Substitutions in a minibinder against Holotrichia OBP4

The target is OBP4 from the beetle Holotrichia, one of the odorant binding proteins, which carry scent molecules in insects. The site is a mostly helical surface with adjoining loops, where methionines and other nonpolar side chains lie beside arginine and lysines. The minibinder has 66 residues and approaches it with two helices joined by a loop. All structures and outcomes here are computational predictions, and none comes from an assay.

Target sequence: MTMFLYFLIVNIFLVETTQGAMTNAQIEATQRMIRRTCKSKMKITSDDELDGMLNGKWDNLSPATLCYLHCCVKMIKMVTGDGHVDYDSNVKQINNLPEPKRHPLTDSLNNCKDAGKSLTDKCEIAHEICKCFYFSNPGAYIIP

Starting binder, the first working design: PPFSISRDETLPQLMERLGDLAQDFELQLEEIEKGDPNDPAAQAKFAKMEADFDEMMELLEQALDQ

In silico complex, binder last:
Amino acid sequence: MTMFLYFLIVNIFLVETTQGAMTNAQIEATQRMIRRTCKSKMKITSDDELDGMLNGKWDNLSPATLCYLHCCVKMIKMVTGDGHVDYDSNVKQINNLPEPKRHPLTDSLNNCKDAGKSLTDKCEIAHEICKCFYFSNPGAYIIP
Amino acid sequence: PPFSISRDETLPQLMERLGDLAQDFELQLEEIEKGDPNDPAAQAKFAKMEADFDEMMELLEQALDQ
């Protein structure tokens, strides 16, 4: 294996795009790791409900899918230990993203910072948070 | 303190580590899925995987903040 090729590919990305932001390849790799890990933890074997959410289907989700969402937002550091939105952490995570995503996701954060505030179950809170982010801007939604 | 691993990880090194971590995750998850994910050994592996993910994201953030 050639380390030179890896160095060359990374340097091209640095020169062309990044000003303190993750590349699309890094985001995609991160999203795959999160989905695979959280599916395994929640014993989810089908992608139907997960893909359904990405297509706007947020009602009648199984309890396992709700806990999958909590697993995801915890790994992304979107929530505090009690499962509610961690505003400052969200700002920090959004700033790692490429510019086209920063404003839409910041707007979503401001719209959704109180989602699920009256709930105590972490999986149900995660459902409200993610649903709110999705409908705030489906095109910017990043939870895998 | 002699070794600093504050040796700046270059972005190529970080990309290589991310690739290695993703491959390691797939292998560990395949093994966990052969058994019971509620088993204490599986739970320990999930915890380590999450800690490794957190560390990788922190290193990436530090490289981006330069």
């Amino acid at each position: 294996m050639t380390m030179f090729l890896y160095f060359l590919i990374v340097n091209i990305f640095l020169v062309e795009t990044t000003q303190g932001a993750m590349t699309n390849a890094q985001i995609e790799a991160t999203q795959r790791m999160i989905r695979r890990t959280c599916k395994s933890k929640m014993k989810i074997t089908s992608d139907d409900e997960l893909d359904g959410m990405l297509n706007g289907k947020w009602d009648n989700l199984s309890p396992a899918t709700l806990c999958y969402l909590h697993c995801c937002v915890k790994m992304i550091k979107m929530v505090t230990g009690d499962g509610h939105v961690d505003y400052d952490s969200n700002v920090k995570q959004i700033n790692n993203l490429p510019e086209p995503k920063r404003h839409p996701l910041t707007d979503s954060l401001n719209n959704c910072k109180d989602a699920g505030k009256s709930l105590t179950d972490k999986c149900e809170i995660a459902h409200e948070i993610c649903k709110c982010f999705y409908f705030s801007n489906p095109g910017a939604y990043i939870i895998p | 303190p002699p070794f600093s691993i504050s040796r700046d990880e270059t972005l190529p090194q970080l990309m290589e580590r991310l690739g290695d971590l993703a491959q390691d995750f797939e292998l560990q998850l395949e093994e966990i899925e052969k058994g019971d994910p509620n088993d204490p050994a599986a739970q320990a592996k999930f915890a380590k995987m999450e800690a490794d993910f957190d560390e990788m994201m922190e290193l990436l953030e530090q490289a981006l903040d330069q």

Each mutant is made from the working design, the best one so far, and compared with it.

1. What does Leu11→Phe + Leu64→Phe do, with one substitution in each helix? The modelled interface deteriorates sharply. Binder Leu11 only grazes target Gln26, whereas Phe11 rests on target Thr18. Binder Leu64 lies against target Gly20, Ala21, Met22 and Asn96; Phe64 loses Met22 and picks up Gln19 and Asn95. Binder Met57 also leaves target Met22 and Thr30. The rings may disturb neighbouring packing, though neither can be blamed alone.

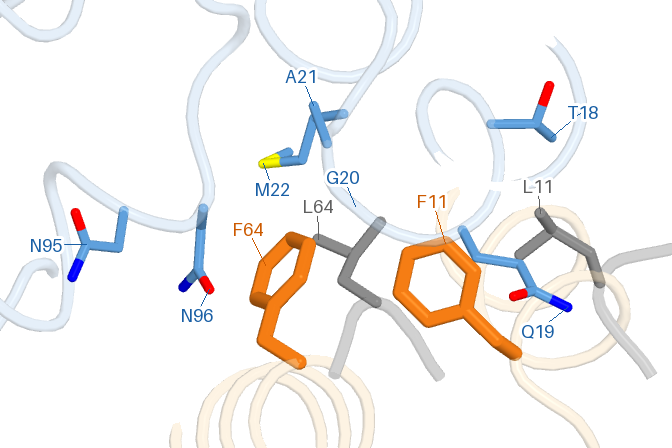
Leu11→Phe + Leu64→Phe near target Thr18, Gly20, Ala21, Met22 and Asn96, with old side chains gray, new ones orange and target residues blue. Here and below, any dashes link polar atoms that lie close in one sampled model; some don't hold up in repeat predictions, and the text doesn't count them.

2. How does Leu18→Glu + Leu21→Phe fare in the first helix? Predicted binding is essentially unchanged, and the working design stays. Binder Leu18 touches target Gln26 and Ala29, while Glu18 gives up Ala29 and hydrogen-bonds to Gln26. Phe21 sits on target Met33, as the leucine does. Elsewhere, binder Asp54 gains a salt bridge to target Lys77, and binder Met15 loses target Gln26. Gains and losses may simply cancel.

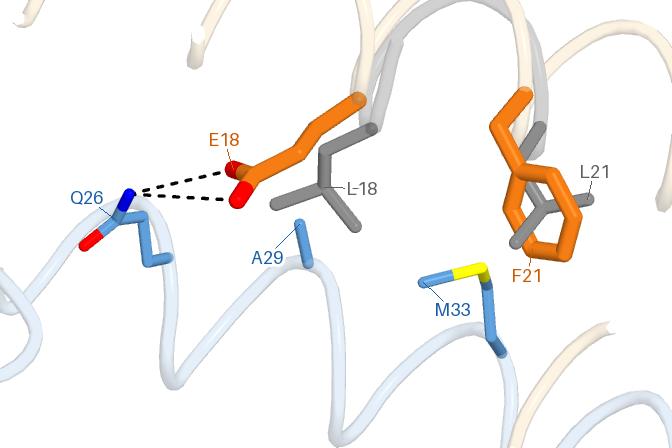
Leu18→Glu + Leu21→Phe beside target Gln26, Ala29 and Met33.

3. What follows from Phe25→Asp + Glu26→Arg, midway along the first helix? The pair is predicted to impair binding severely, and no reliable pose emerges. In the working design, binder Phe25 covers target Met33 and binder Glu26 forms a salt bridge with target Arg36. An acid against methionine and an arginine facing another arginine are both plausible liabilities, but this mutant cannot separate them.

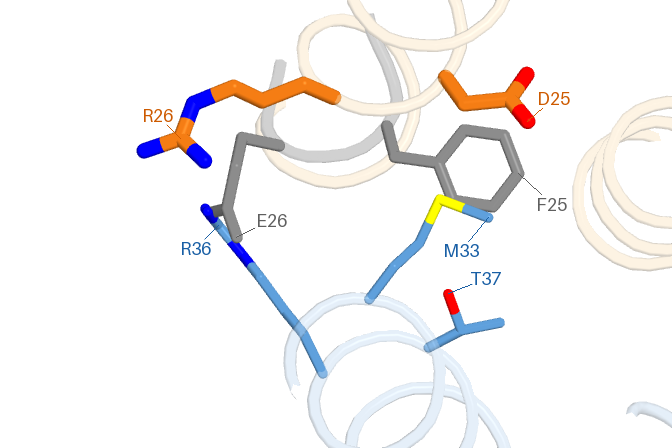
Phe25→Asp + Glu26→Arg with target Met33, Arg36 and Thr37.

4. What is the effect of Glu16→Leu in the first helix? The modelled interface deteriorates. Neither side chain keeps steady contact with the target, yet binder Leu18 loses target Ala29, and binder Glu61 loses its salt bridge to target Lys92. The contacts do not explain how the effect travels that far.

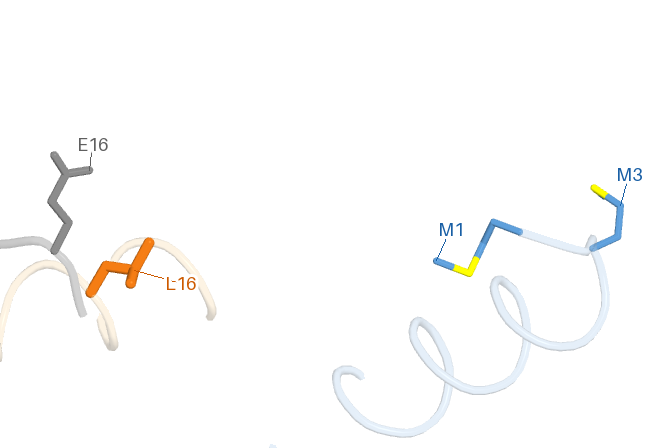
Glu16→Leu with target Met1 and Met3.

5. How does the binder respond to Glu26→Thr alone? Predicted binding is greatly impaired, and the binder can no longer be placed with confidence. Threonine is short and uncharged, so it cannot reproduce the glutamate's salt bridge to target Arg36. Its branched side chain also suits a helix less well, which may add to the cost.

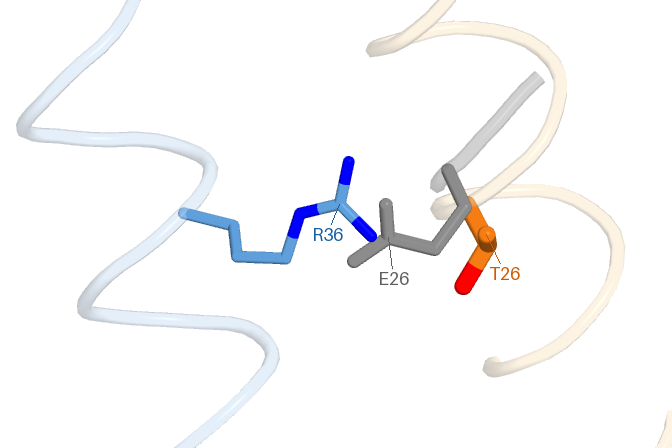
Glu26→Thr and target Arg36.

6. And what of Glu26→Gln? This is predicted to impair binding, though less drastically than threonine. The binder's new glutamine hydrogen-bonds to target Arg36 in place of the salt bridge, and the pose moves. Binder Met15 and Leu18 leave target Gln26, while new contacts include a salt bridge from binder Glu50 to target Lys74. Since glutamine nearly matches glutamate in shape, the negative charge itself appears to matter.

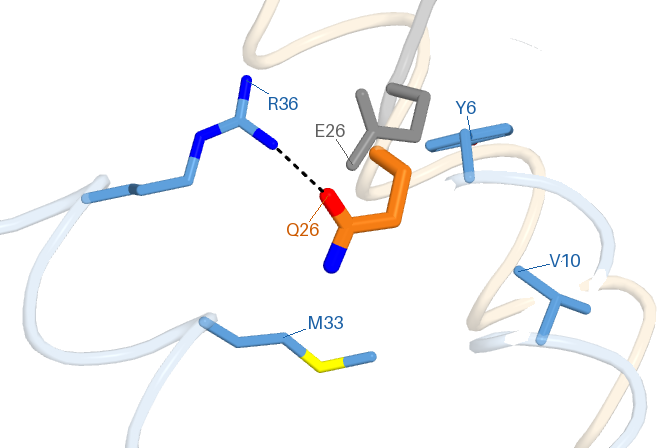
Glu26→Gln near target Met33 and Arg36, with the old binder laid onto the new pose.

7. What happens with Leu64→Ala, near the end of the second helix? The modelled interface deteriorates badly. Binder Leu64 reaches target Gly20, Ala21, Met22 and Asn96, but alanine merely brushes Gly20 and Ala21, and the binder changes position. A methyl group is probably too small to hold this end of the helix against the target's loop.

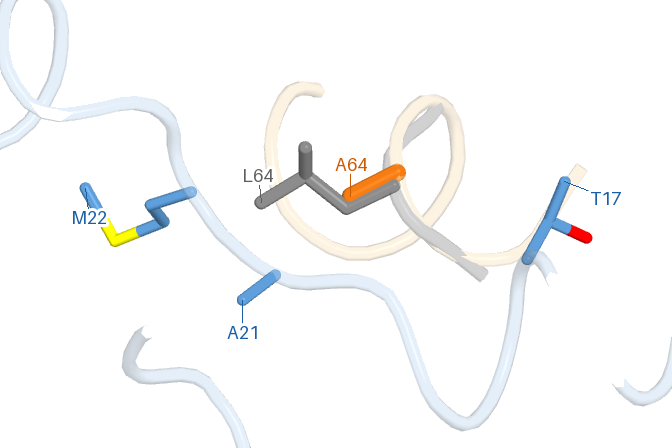
Leu64→Ala near target Thr17, Ala21 and Met22, with the old binder laid onto the new pose.

8. How does Met15→Gln play out in the first helix? The modelled interface improves, and this mutant becomes the working design. Where binder Met15 simply rests against target Gln26, Gln15 makes a hydrogen bond to it. Binder Leu64 also gains a hydrogen bond between its backbone and that of target Gly20. An amide of similar length may be a better partner than methionine for this polar neighbour.

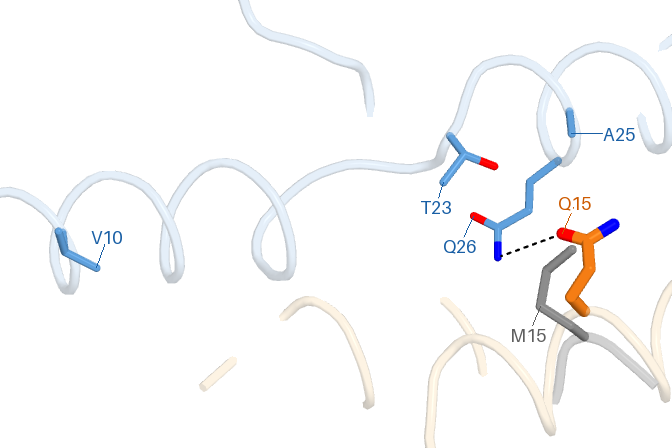
Met15→Gln beside target Thr23, Ala25 and Gln26.

9. What comes of Ile32→Val, late in the first helix? It is predicted to improve binding and is carried forward alongside Gln15. Both isoleucine and the slightly smaller valine make only glancing contact with target Ser40, so the contacts offer no clear reason for the gain.

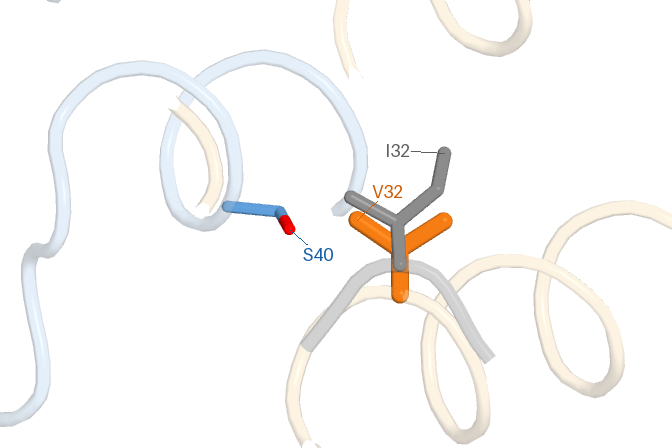
Ile32→Val next to target Ser40.

10. What does Phe53→Tyr + Glu61→Tyr do to the second helix's fit? The modelled interface is about as good as before, and the pair is not adopted. Binder Tyr53 keeps the phenylalanine's contacts with target Thr30, Met33, Ile34 and Met75, suggesting that this patch has room for a hydroxyl. Binder Tyr61 trades the glutamate's salt bridge with target Lys92 for a hydrogen bond to target Gln93, while staying against target Asn96. That bridge may therefore be replaceable.

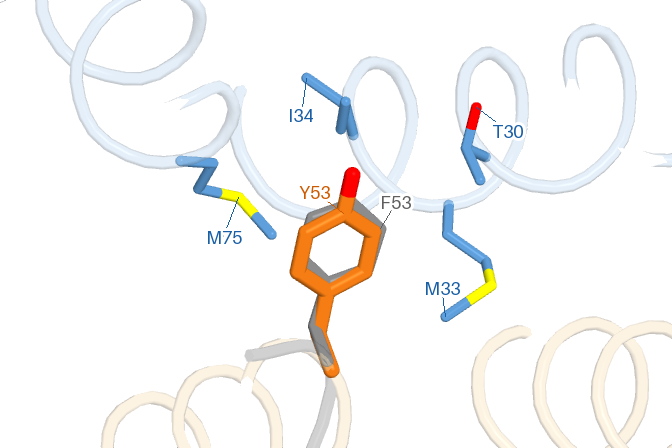
Phe53→Tyr against target Thr30, Met33, Ile34 and Met75.

11. How does Gly19→Ile in the first helix turn out? The substitution is predicted to impair binding. Neither residue engages the target consistently, and the only contact change is that binder Leu18 now touches target Met33. That does not account for the decline; an effect of the added bulk on the binder's own structure is one possibility.

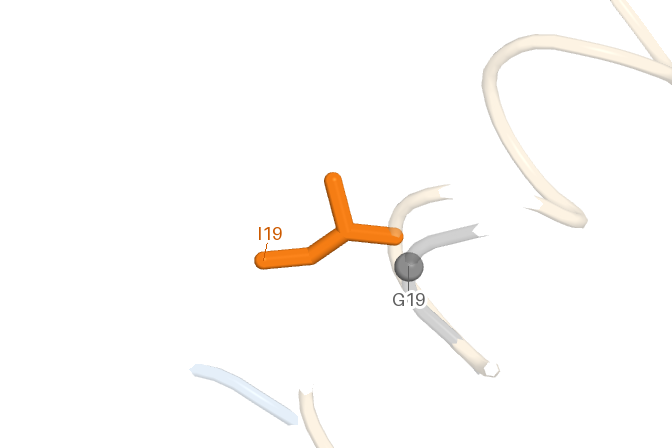
Gly19→Ile, with no target residue close enough to be drawn.

12. What is the result of Phe46→Trp + Leu64→Tyr, at opposite ends of the second helix? The modelled interface deteriorates heavily. Binder Trp46 adds target Thr37 to the phenylalanine's partners, Ser40 and Lys41. Binder Tyr64 adds target Gly20 and Met22 to the leucine's current partners, Ala21 and Asn96, and hydrogen-bonds to Asn96. However, the pose shifts, binder Asp36 loses its salt bridge to target Lys43, and binder Met57 leaves target Met22. Either larger ring could be gaining local contact at the expense of the overall fit.

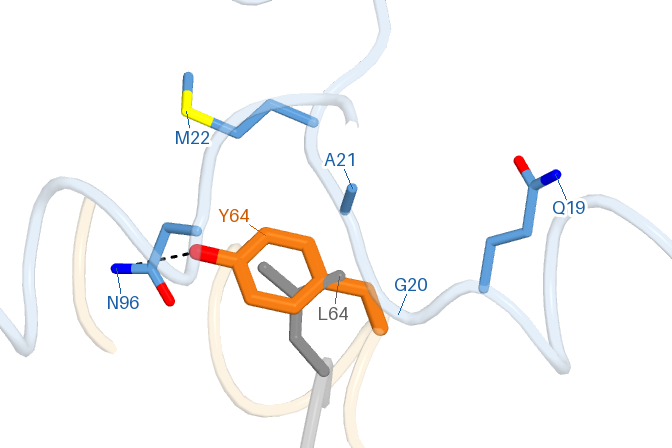
Leu64→Tyr beside target Gln19, Gly20, Ala21, Met22 and Asn96.

13. Where does Leu29→Phe, in the first helix, lead? Predicted binding suffers a large setback. Binder Leu29 fits against target Arg36 and Thr37, whereas the ring touches Arg36 and Ser40. The binder is displaced, breaking the salt bridges from its Glu26 to target Arg36 and from its Asp36 to target Lys43. New contacts by binder Gln15 do not compensate. The ring seems a poor match for the space leucine occupies.

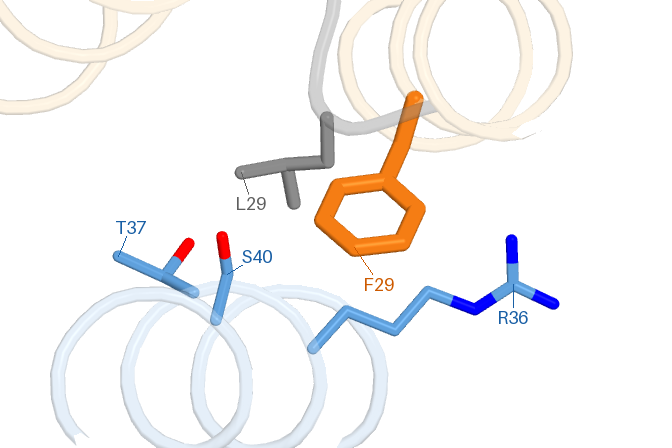
Leu29→Phe among target Arg36, Thr37 and Ser40.

14. What happens when the second helix carries Glu50→Tyr + Phe53→Leu? This is predicted to impair binding profoundly, leaving no trustworthy pose. The mutant removes both the acid that pairs with target Lys41 and the ring that spans target Thr30, Met33, Ile34 and Met75. Tyrosine lacks the charge and leucine offers less surface, so either or both could be responsible.

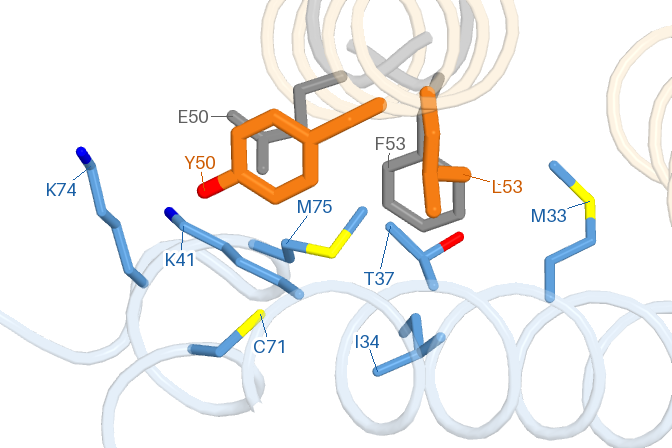
Glu50→Tyr + Phe53→Leu near target Met33, Ile34, Lys41 and Met75.

15. How does Leu29→Met compare with the working design? The modelled interface deteriorates steeply. Binder Met29 keeps target Arg36 but loses Thr37, the pose moves, and binder Asp36 parts from target Lys43. Both methionine and phenylalanine give up Thr37, which suggests that this position needs leucine's compact, branched shape as well as its hydrophobicity.

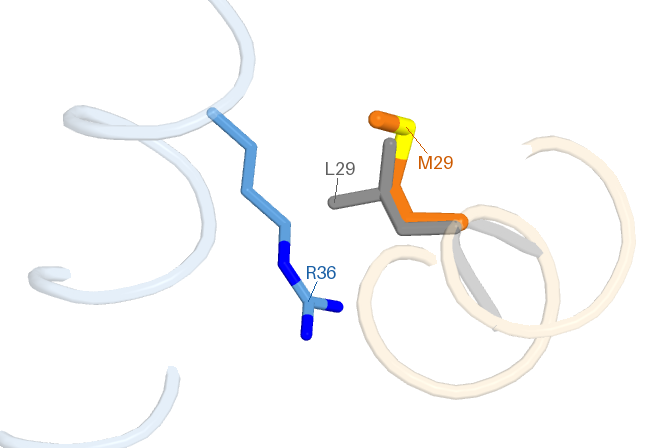
Leu29→Met by target Arg36, with the old binder laid onto the new pose.

16. What does Glu33→Lys do at the end of the first helix? It is predicted to impair binding greatly. Binder Glu33 forms a salt bridge with target Arg36 and leans on target Ser40, while lysine only skims Ser40. The binder resettles, its Leu29 leaves target Thr37, and its salt bridges to target Lys43 and Lys92 disappear. Replacing attraction to Arg36 with repulsion is the likely cause.

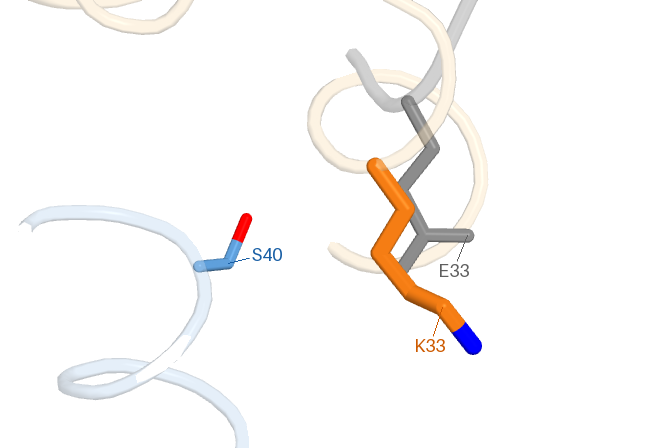
Glu33→Lys near target Ser40, with the old binder laid onto the new pose.

17. How does Phe25→Tyr + Leu64→Met fare across the two helices? The modelled interface improves, and both substitutions enter the working design. Binder Tyr25 keeps the ring on target Met33 and adds a hydrogen bond to target Thr37. Binder Met64 extends the leucine's contacts with target Ala21 and Asn96 to Gly20 and Met22, with a backbone hydrogen bond to Gly20. Binder Glu61 gains a hydrogen bond to target Asn96, although binder Asp36 loses target Lys43. The hydroxyl and the flexible methionine may both help, but neither is tested alone.

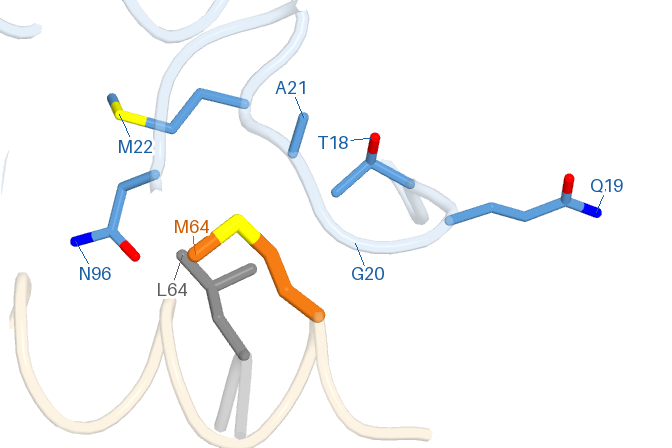
Leu64→Met against target Gly20, Ala21, Met22 and Asn96.

18. What comes of Gly19→Ile + Asp54→Ser, one in each helix? Predicted binding is severely impaired, with no dependable placement of the binder. Binder Gly19 now lightly touches target Val15, where isoleucine might crowd it, and serine cannot make binder Asp54's salt bridge to target Lys77. Because Gly19→Ile is already unfavorable in an earlier working design, the loss cannot be assigned to the salt bridge alone.

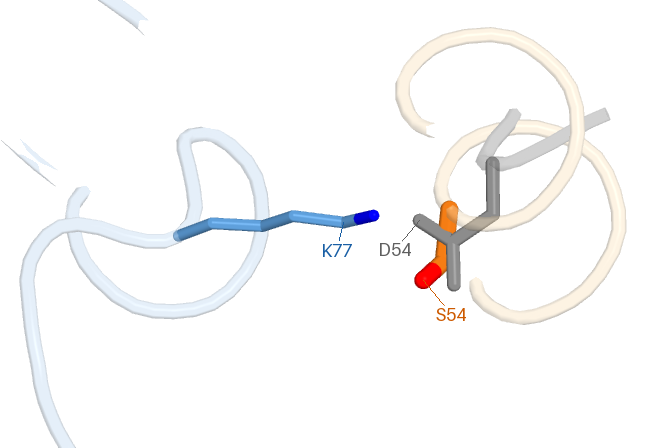
Asp54→Ser and target Lys77.

The best design overall is mutant 17, which carries Met15→Gln + Phe25→Tyr + Ile32→Val + Leu64→Met. Its modelled interface is confidently predicted and greatly improved over the start.

Final binder: PPFSISRDETLPQLQERLGDLAQDYELQLEEVEKGDPNDPAAQAKFAKMEADFDEMMELLEQAMDQ

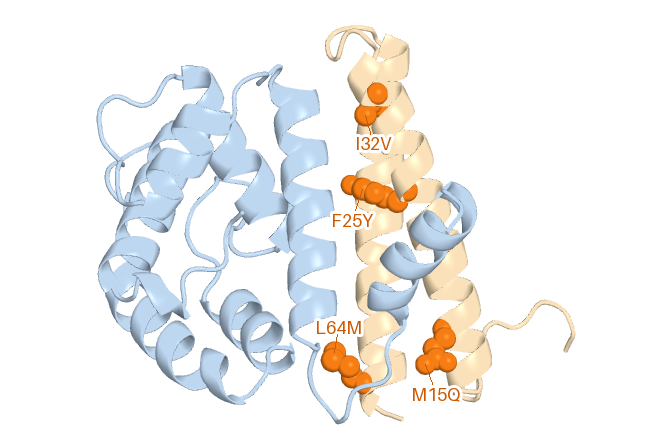
The final complex, with the target pale blue, the binder pale orange and side chains that differ from the start as orange spheres.

The predictions favor a binder that covers the target's nonpolar patch around Met33 with aromatic rings. Phenylalanine at binder position 53 spans target Thr30, Met33, Ile34 and Met75, and tyrosine appears tolerable there. Tyrosine at binder position 25 covers Met33 while bonding to Thr37. Beside them, binder position 29 does best with leucine, fitted against target Arg36 and Thr37.

Around this core, the predictions favor acids facing the target's positive charges. The evidence is strongest for binder Glu26 and Glu33, both paired with target Arg36. Binder Glu50 and Asp54 pair with target Lys41 and Lys77, although neither is changed alone.

Toward the edges, binder position 64 suits a fairly long aliphatic side chain, methionine or leucine, against target Gly20, Ala21, Met22 and Asn96. Valine is favored at binder position 32 and glutamine at 15, though in the final model that glutamine rests on target Val15 and no longer bonds to target Gln26.

The predictions argue against removing the binder's negative charge at 26 or reversing it at 33, putting phenylalanine or methionine at 29, shrinking 64 to alanine, and introducing leucine at 16 or isoleucine at 19. Aromatic rings at 64 are also suspect, though they appear only in paired substitutions.